# Side-chain substitutions in a minibinder against DNA endonuclease V

The target is DNA endonuclease V from Kyanoviridae.

Target sequence: MITQLVNPNTPLYSELKSQILGPDFPWHWHEKAYNDDEVTEGRCNFSFLSHVILERPGHTYLTPKINSEYFEAAHDLFVQICEVNNIKPQVLYRINANFTAQFDALTICEYGPDHTDHDFPHKNMLVYLTPTRSGLTKVGDDNYSGMEDGIIMFEGIHAHMCPMSSRRIVLVYTFL

Starting binder sequence: MKRYKNVIISDPVKEEPLPNGLTLLIAEVERDGKLYEITVIIDDDTGYAVYLEIKEVPLRRRR

The two are predicted to dock like this:
């Protein structure tokens, strides 16, 4: 089930959006979005760009690691969105900006694989920074066609479609 | 909602000082009929979490 949330449309949001969409935002290229063993038949493993803002705990760091000058703004935005939508997260542990487009013009990609980001139950909040008419997010039978400035929240197994004609730039929060 | 340098945590069920300037925070979340315990240890001097663990625990566990 996909829940649509209210975007508070604060000056903080507008400024962060402008920076992420701006020419100086530090994107990093990834050849494949998924490990090969995650890609099931009929699904795509597309390239994408990312910027890690808050890195989830792992072997090198036992706690979330601040990895970006944009952390404070992204962190404050999460609080603003939660307050206006009456959401009380138990722990926020990952923030990422993701940028997908048709980088391989030879293939019209459908969905990437069905997946969850972690082995424990968690919520995902996606803030769509660009209009993305064909870059769907699928959760069970629900679909969301990315509306500029749209915010969604969902849990569980999901998949993303690479957009066919524009760019999909999304700020992703993962929390409990 | 409590904001630390690298984590946000809400409504801990336990907040306890530890030796060496550390603070233990325990929060709980119930999802899909299972209980998960979130353990955070804060360095009081820096405001950073130096430990974070999320694990499933028995539903009858005393908080």
């Amino acid at each position: 089930m996909i829940t649509q949330l209210v975007n508070p449309n604060t000056p903080l949001y507008s400024e962060l959006k402008s920076q992420i969409l701006g020419p100086d935002f530090p994107w990093h290229w990834h050849e494949k979005a998924y490990n090969d063993d995650e890609v099931t038949e009929g699904r795509c493993n597309f390239s994408f760009l990312s910027h890690v803002i808050l890195e989830r705990p792992g072997h090198t760091y036992l706690t979330p690691k601040i990895n970006s000058e944009y952390f404070e703004a992204a962190h404050d935005l999460f609080v603003q969105i939660c307050e206006v939508n009456n959401i009380k997260p138990q722990v926020l542990y990952r923030i990422n900006a993701n940028f997908t487009a048709q980088f391989d013009a030879l293939t019209i990609c459908e969905y990437g694989p069905d997946h969850t980001d972690h082995d424990f139950p968690h919520k995902n909040m996606l803030v769509y920074l660009t209009p993305t008419r064909s870059g769907l997010t699928k959760v069970g039978d629900d679909n969301y066609s990315g509306m500029e400035d749209g915010i969604i929240m969902f849990e569980g197994i999901h998949a993303h479609m690479c957009p066919m004609s524009s760019r999909r730039i999304v700020l992703v929060y993962t929390f409990l | 909602m409590k904001r630390y340098k690298n984590v946000i945590i809400s409504d801990p069920v336990k907040e306890e000082p530890l030796p060496n300037g550390l603070t233990l925070l325990i929060a709980e979340v119930e999802r899909d009929g299972k209980l998960y315990e979130i353990t955070v240890i804060i360095d009081d001097d820096t405001g950073y979490a130096v430990y974070l663990e999320i694990k499933e625990v028995p539903l009858r566990r005393r908080r």

All structures and binding outcomes described here are computed predictions, and none is an experimental measurement.

## 1. Binder positions 4 and 6

With p.Tyr4His in strand 1 and p.Asn6Asp in the following loop, the variant scores below the starting design. Neither design can be placed reliably on the target, so contacts offer no explanation. The starting design remains the current lead.

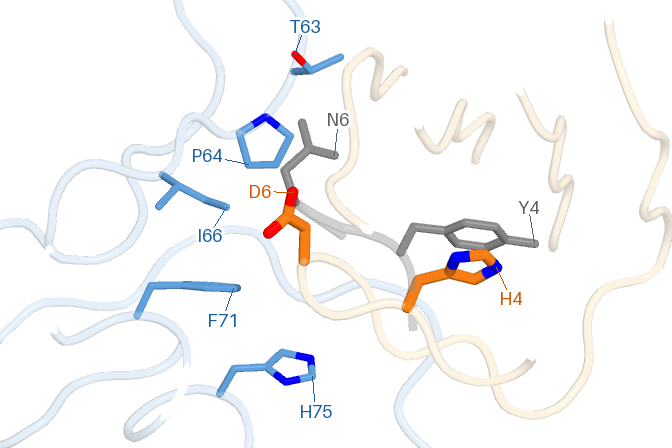
Close-up of p.Tyr4His and p.Asn6Asp with target Thr63, Pro64 and His75, showing old side chains in gray, new ones in orange and target residues in blue. Dashes in these pictures mark polar contacts in a single prediction; the text goes by what most predictions agree on, which may be fewer bonds.

## 2. Binder positions 4 and 52

Predicted affinity falls when p.Tyr4Gln accompanies p.Leu52Tyr in strand 6. The binding mode stays unresolved, leaving the cause unknown, and both substitutions are dropped.

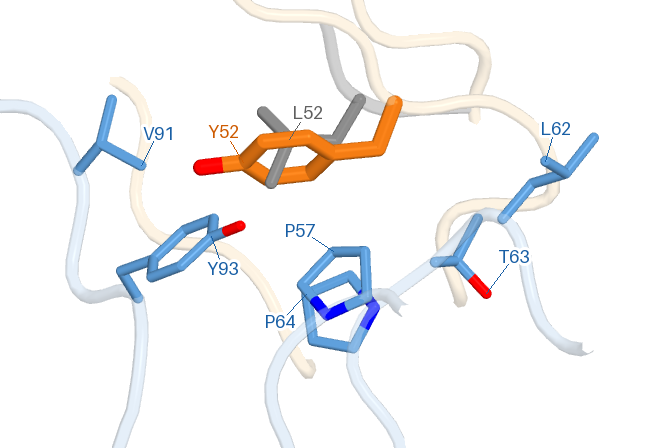
Close-up of p.Leu52Tyr with target Pro57, Pro64 and Tyr93.

## 3. Binder positions 8 and 31

Combining p.Ile8Val in strand 2 with p.Arg31Ile in strand 4 leaves predicted affinity about level. A defined pose does emerge: binder Val8 rests against target His75 and Leu92 and pairs its backbone with target Val91, while binder Ile31 meets target Pro121 and His122. The current lead nevertheless stands.

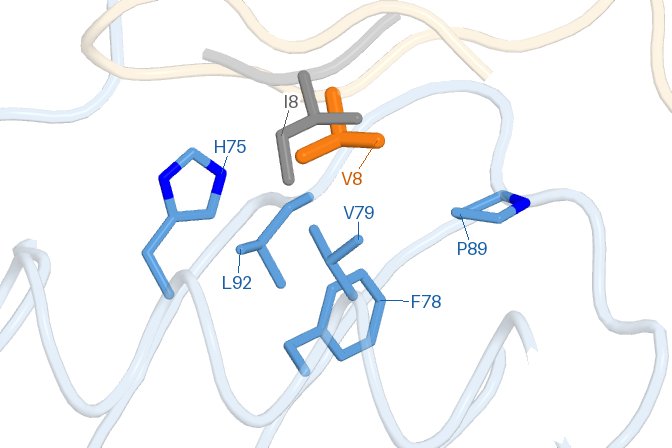
Close-up of p.Ile8Val with target His75, Phe78 and Leu92.

## 4. Binder positions 9 and 11

The pair p.Ile9Lys and p.Asp11Pro scores below the current lead and is discarded. Proline removes a backbone hydrogen-bond donor just beyond strand 2, but without a dependable pose its effect cannot be traced.

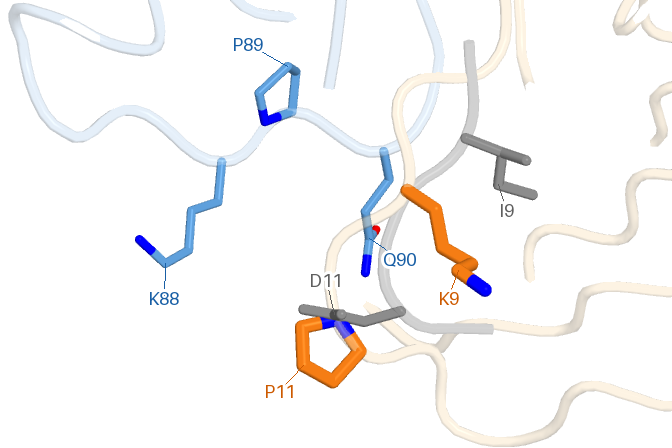
Close-up of p.Ile9Lys and p.Asp11Pro with target Lys88, Pro89 and Gln90.

## 5. Binder positions 7 and 52

With p.Val7Leu and p.Leu52Ile, the modelled interface improves, and the variant becomes the current lead. The binder now has a defined position, its Leu7 lying against target Pro64 and Val91. Binder Ile52 touches target Pro57, Pro64 and Tyr93 and forms a backbone hydrogen bond with target Leu62. Beta-branched isoleucine may steady strand 6 against this largely nonpolar patch, although either substitution could be responsible.

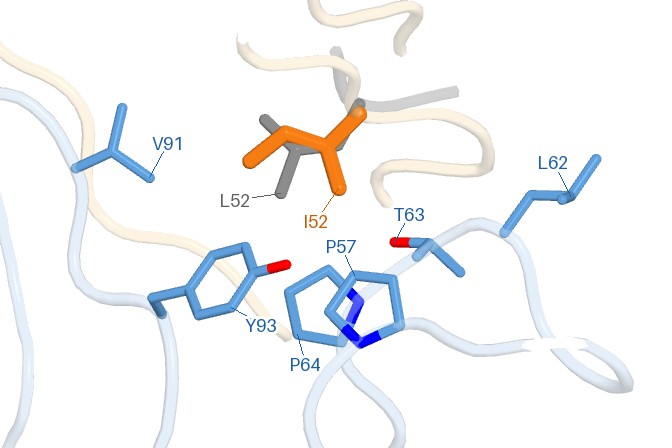
Close-up of p.Leu52Ile with target Pro57, Leu62, Pro64 and Tyr93.

## 6. Binder positions 3, 6 and 31

Introducing p.Arg3His, p.Asn6Ile and p.Arg31Trp lowers predicted affinity, and none is kept. In the current lead, binder Arg3 and Arg31 form salt bridges with target Asp76 and Glu155 respectively, while binder Asn6 hydrogen-bonds to target Thr63 and the Pro64 backbone. The replacements are poorly equipped for these polar interactions, which may explain why the pose becomes uncertain.

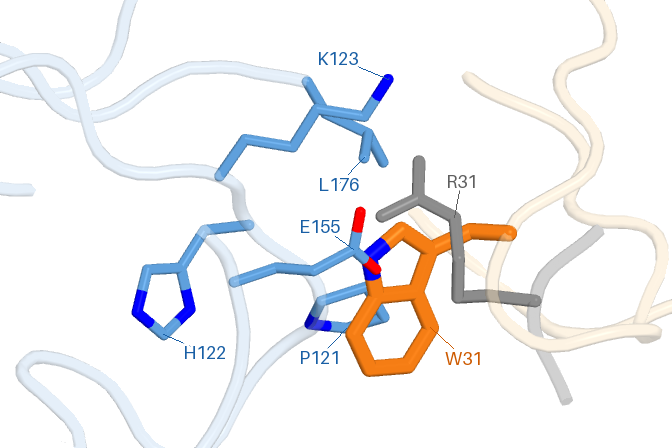
Close-up of p.Arg31Trp with target Pro121, Lys123 and Glu155.

## 7. Binder positions 5, 9 and 52

Under p.Lys5Tyr, p.Ile9Glu and p.Ile52Met, the modelled interface deteriorates sharply, and the variant is rejected. No reliable pose remains. Binder Lys5 only grazes the target, so likelier causes are a charge replacing binder Ile9 beside nonpolar target Val91, or flexible methionine replacing Ile52.

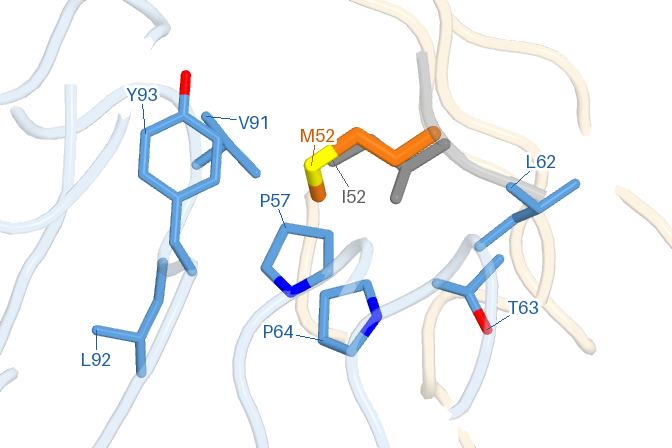
Close-up of p.Ile52Met with target Pro57, Pro64 and Tyr93.

## 8. Binder positions 6 and 10

The variant carrying p.Asn6Leu and p.Ser10Lys scores far below the current lead, which stands. The pose is lost. Leucine cannot reproduce the side-chain hydrogen bonds of binder Asn6. Lysine replaces a serine that bonds to the backbone of target Pro89, and it may also repel nearby target Lys88.

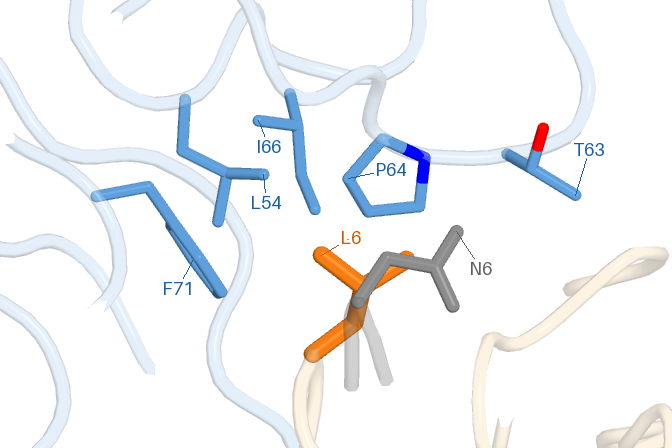
Close-up of p.Asn6Leu with target Thr63, Pro64 and Ile66.

## 9. Binder positions 7 and 31

Predicted affinity rises with p.Leu7Thr and p.Arg31Lys, and both are carried forward. Binder position 7 trades nonpolar contact with target Pro64 and Val91 for hydrogen bonds to target His75 and the Leu92 backbone. Binder Lys31 preserves the salt bridge to target Glu155 without arginine's close approach to the like charge of target Lys123. Either change could contribute, as could the new contact between binder Ile8 and target Val79.

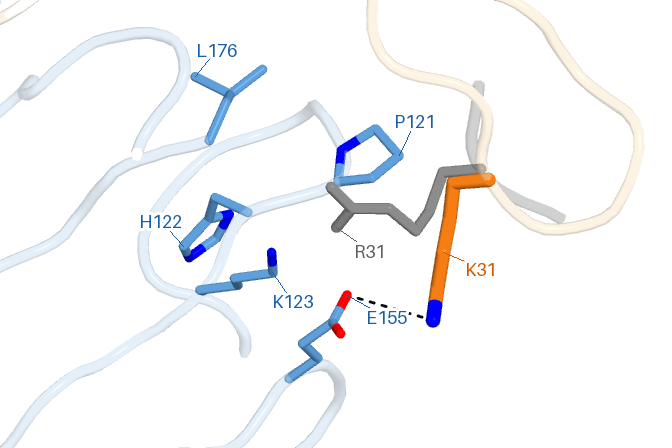
Close-up of p.Arg31Lys with target Pro121, Lys123 and Glu155.

## 10. Binder positions 27 and 40

The substitutions p.Ala27Ser in strand 4 and p.Val40Met in strand 5 leave predicted affinity essentially unchanged, and neither is adopted here. Binder Ser27 sits more firmly against target Gln90, and the longer Met40 reaches target Val91. These gains may be offset by lost contacts, including that of binder Ile8 with target Val79.

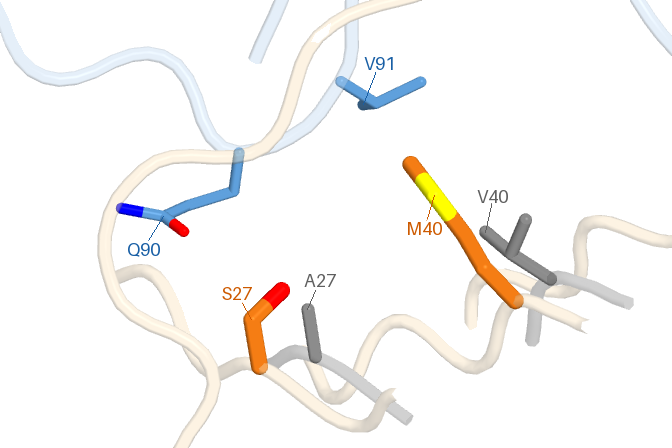
Close-up of p.Ala27Ser and p.Val40Met with target Gln90 and Val91.

## 11. Binder positions 36 and 52

Predicted affinity falls steeply with p.Tyr36Met and p.Ile52Trp, so both are discarded. The variant has no dependable placement. The binder gives up an aromatic ring against target Pro121, and tryptophan may fit poorly where isoleucine meets target Pro64 and Val91.

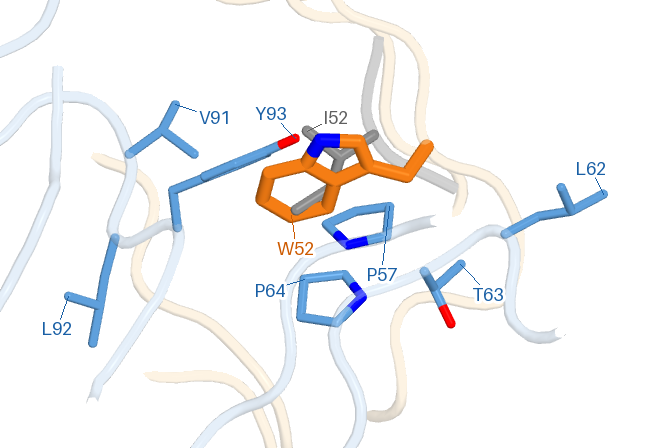
Close-up of p.Ile52Trp with target Pro64, Val91 and Tyr93.

## 12. Binder positions 21, 27 and 40

Together, p.Gly21Asn, p.Ala27Ser and p.Val40Met score about level with the current lead, which stays. Binder Ser27 now hydrogen-bonds to target Gln90, and Met40 again reaches target Val91. Binder loop position 21 makes no lasting target contact in either form, and comparison with step 10 suggests that asparagine there matters little.

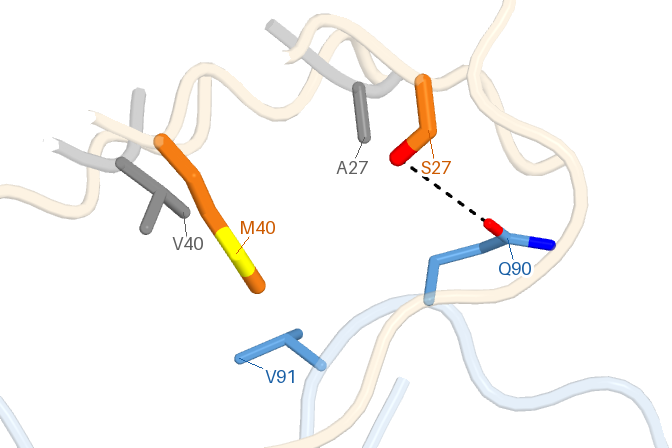
Close-up of p.Ala27Ser and p.Val40Met with target Gln90 and Val91.

## 13. Binder positions 13, 27 and 32

The modelled interface improves with p.Val13Ile, p.Ala27Ser and p.Asp32Asn, making this variant the current lead. The contacts do not readily explain why. Binder positions 13 and 32 have no persistent target partner, and Ser27 only brushes target Gln90, as alanine does. Binder Ile38 gains contact with that glutamine while Val29 loses it, so the benefit may be indirect.

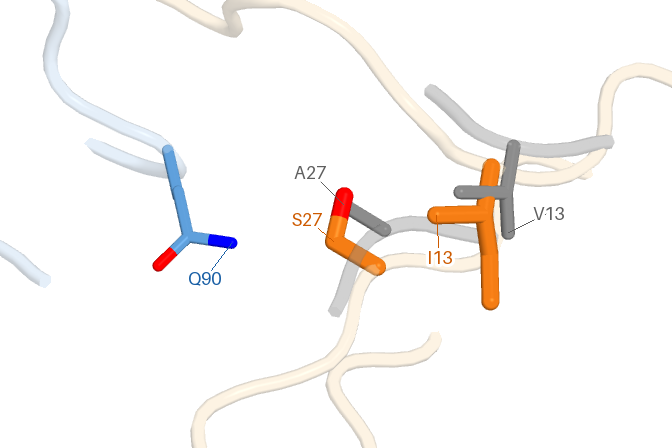
Close-up of p.Val13Ile and p.Ala27Ser with target Gln90.

## 14. Binder positions 9 and 11

With p.Ile9Leu and p.Asp11Ser, predicted affinity falls, and the pair is dropped. Binder Leu9 contacts target Val91 more firmly than isoleucine does, but neutral serine forfeits the salt bridge from binder Asp11 to target Lys88. That loss plausibly outweighs the added packing, and binder Ile38 also parts from target Gln90.

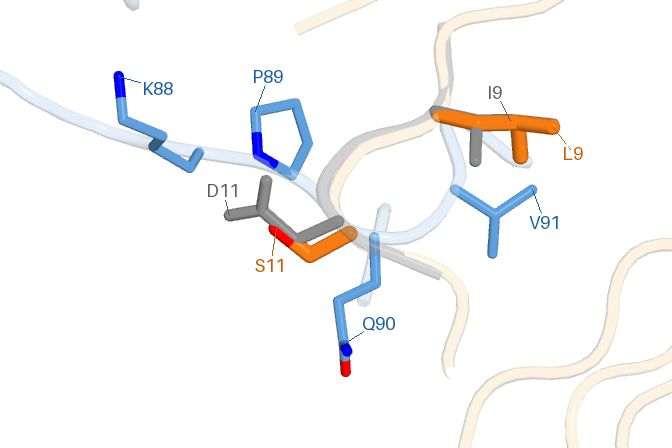
Close-up of p.Ile9Leu and p.Asp11Ser with target Lys88, Gln90 and Val91.

## 15. Binder positions 20 and 40

The combination of p.Asn20Gly and p.Val40Met scores above the current lead and replaces it. Binder Met40 adds nonpolar contact with target Val91, and binder Ser10 regains its backbone bond to target Gln90. Gly20 makes no stable target contact but may ease its loop. Since Met40 brings no net gain in steps 10 and 12, it cannot be credited alone.

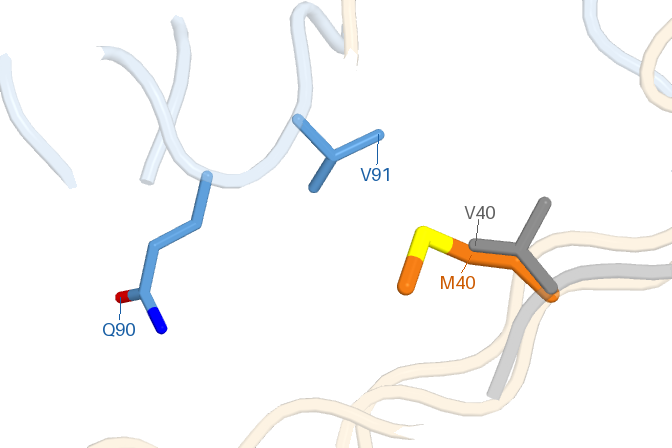
Close-up of p.Val40Met with target Gln90 and Val91.

## 16. Binder positions 5 and 53

With p.Lys5Val and p.Glu53Trp, the modelled interface deteriorates greatly, and neither is retained. Binder Lys5 only skims target Ile66, Phe71 and His75, and binder Glu53 has no regular partner on the target. The contacts therefore leave the accompanying loss of a defined pose unexplained.

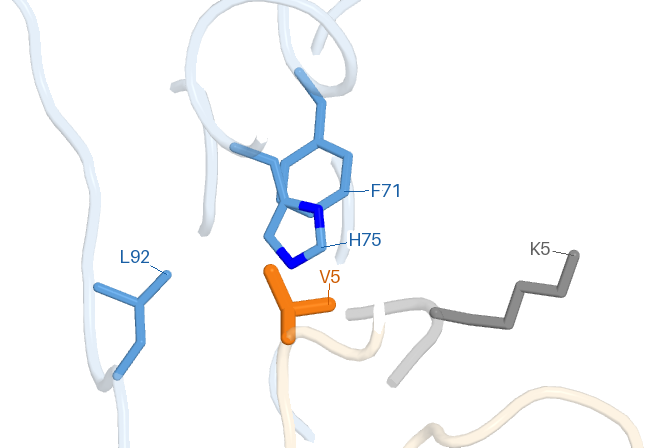
Close-up of p.Lys5Val, laid onto the earlier design's pose, with target Phe71, His75 and Leu92.

## 17. Binder positions 10 and 31

The substitutions p.Ser10Leu and p.Lys31Glu bring a large fall in predicted affinity and are rejected. Binder Leu10 touches target Lys88 and Pro89 but loses serine's hydrogen bonds to Pro89 and Gln90. Binder Glu31 forms a salt bridge with target Lys123, yet places a negative charge beside target Glu155, formerly the partner of binder Lys31. Both changes could be costly.

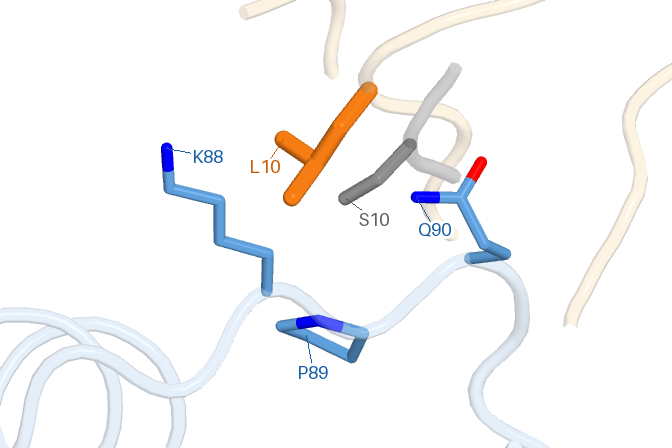
Close-up of p.Ser10Leu with target Lys88, Pro89 and Gln90.

## 18. Binder positions 3 and 51

Bearing p.Arg3Gln and p.Tyr51Asn, the variant scores far below the current lead and is set aside. Binder Gln3 still lies against His75 and Val79 on the target helix, but lacks arginine's hydrogen bond to His75 and salt bridge to Asp76. The smaller binder Asn51 scarcely reaches target Leu62, which tyrosine contacts fully. The losses probably compound.

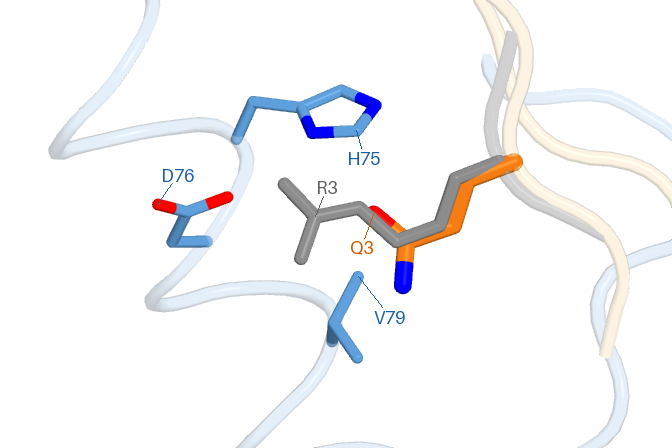
Close-up of p.Arg3Gln with target His75, Asp76 and Val79.

## 19. Binder positions 10 and 52

Predicted affinity drops sharply with p.Ser10Leu and p.Ile52Met, and the current lead stands. No trustworthy pose survives. The binder loses both the hydroxyl that bonds to the target Pro89 backbone and the branched side chain against target Pro64, Val91 and Tyr93. Each substitution also appears in an earlier steep decline, but neither is tested alone.

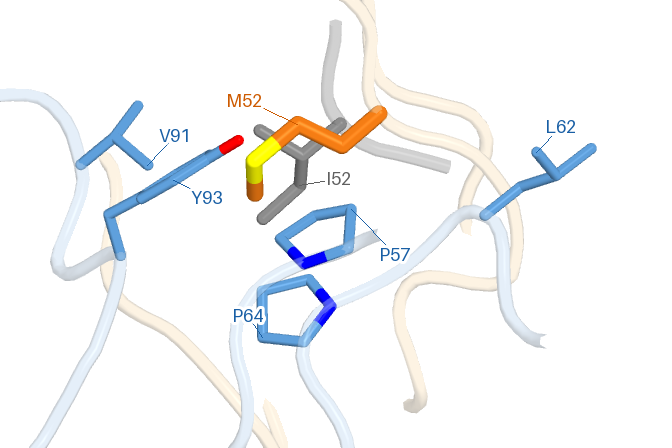
Close-up of p.Ile52Met with target Pro64, Val91 and Tyr93.

## What the predictions favor

The best design, from step 15, scores far above the start and has a confidently modelled interface. It carries p.Val7Thr, p.Val13Ile, p.Asn20Gly, p.Ala27Ser, p.Arg31Lys, p.Asp32Asn, p.Val40Met and p.Leu52Ile.

Final binder sequence: MKRYKNTIISDPIKEEPLPGGLTLLISEVEKNGKLYEITMIIDDDTGYAVYIEIKEVPLRRRR

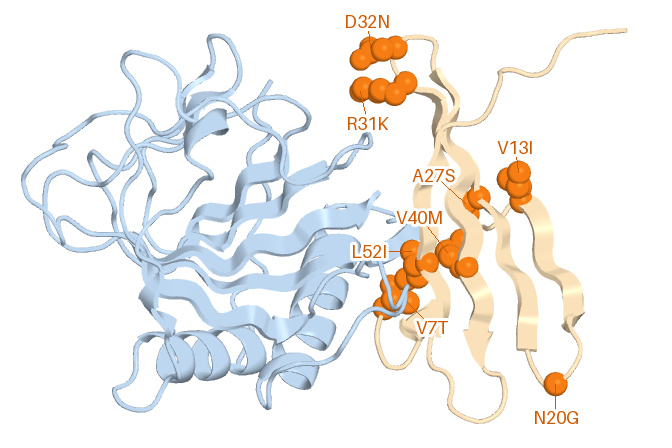
The whole final complex, with the target pale blue, the binder pale orange and side chains that differ from the start as orange spheres.

Because substitutions are always combined, individual preferences remain inferences. The predictions favor a binder strand hydrogen-bonded along target residues 89 to 92, with small hydroxyl side chains at binder positions 7 and 10 and a branched hydrophobic residue at position 8 against target Phe78 and Val79.

Nonpolar packing extends this core. Binder Ile38, Met40, Ile52 and Ile54 together cover target Pro64, Val91, Tyr93 and Leu176, while binder Tyr36 meets target Phe120 and Pro121, and Tyr51 meets target Leu62. Around them, the predictions favor matched polar partners: binder Arg3 for target Asp76, Asp11 for target Lys88, Lys31 for target Glu155, and Asn6 for the target Pro64 backbone.

They disfavor variants that remove those charges, reverse the charge at binder position 31, replace Asn6 or Ser10 with bulkier residues, or put methionine or an aromatic ring at position 52.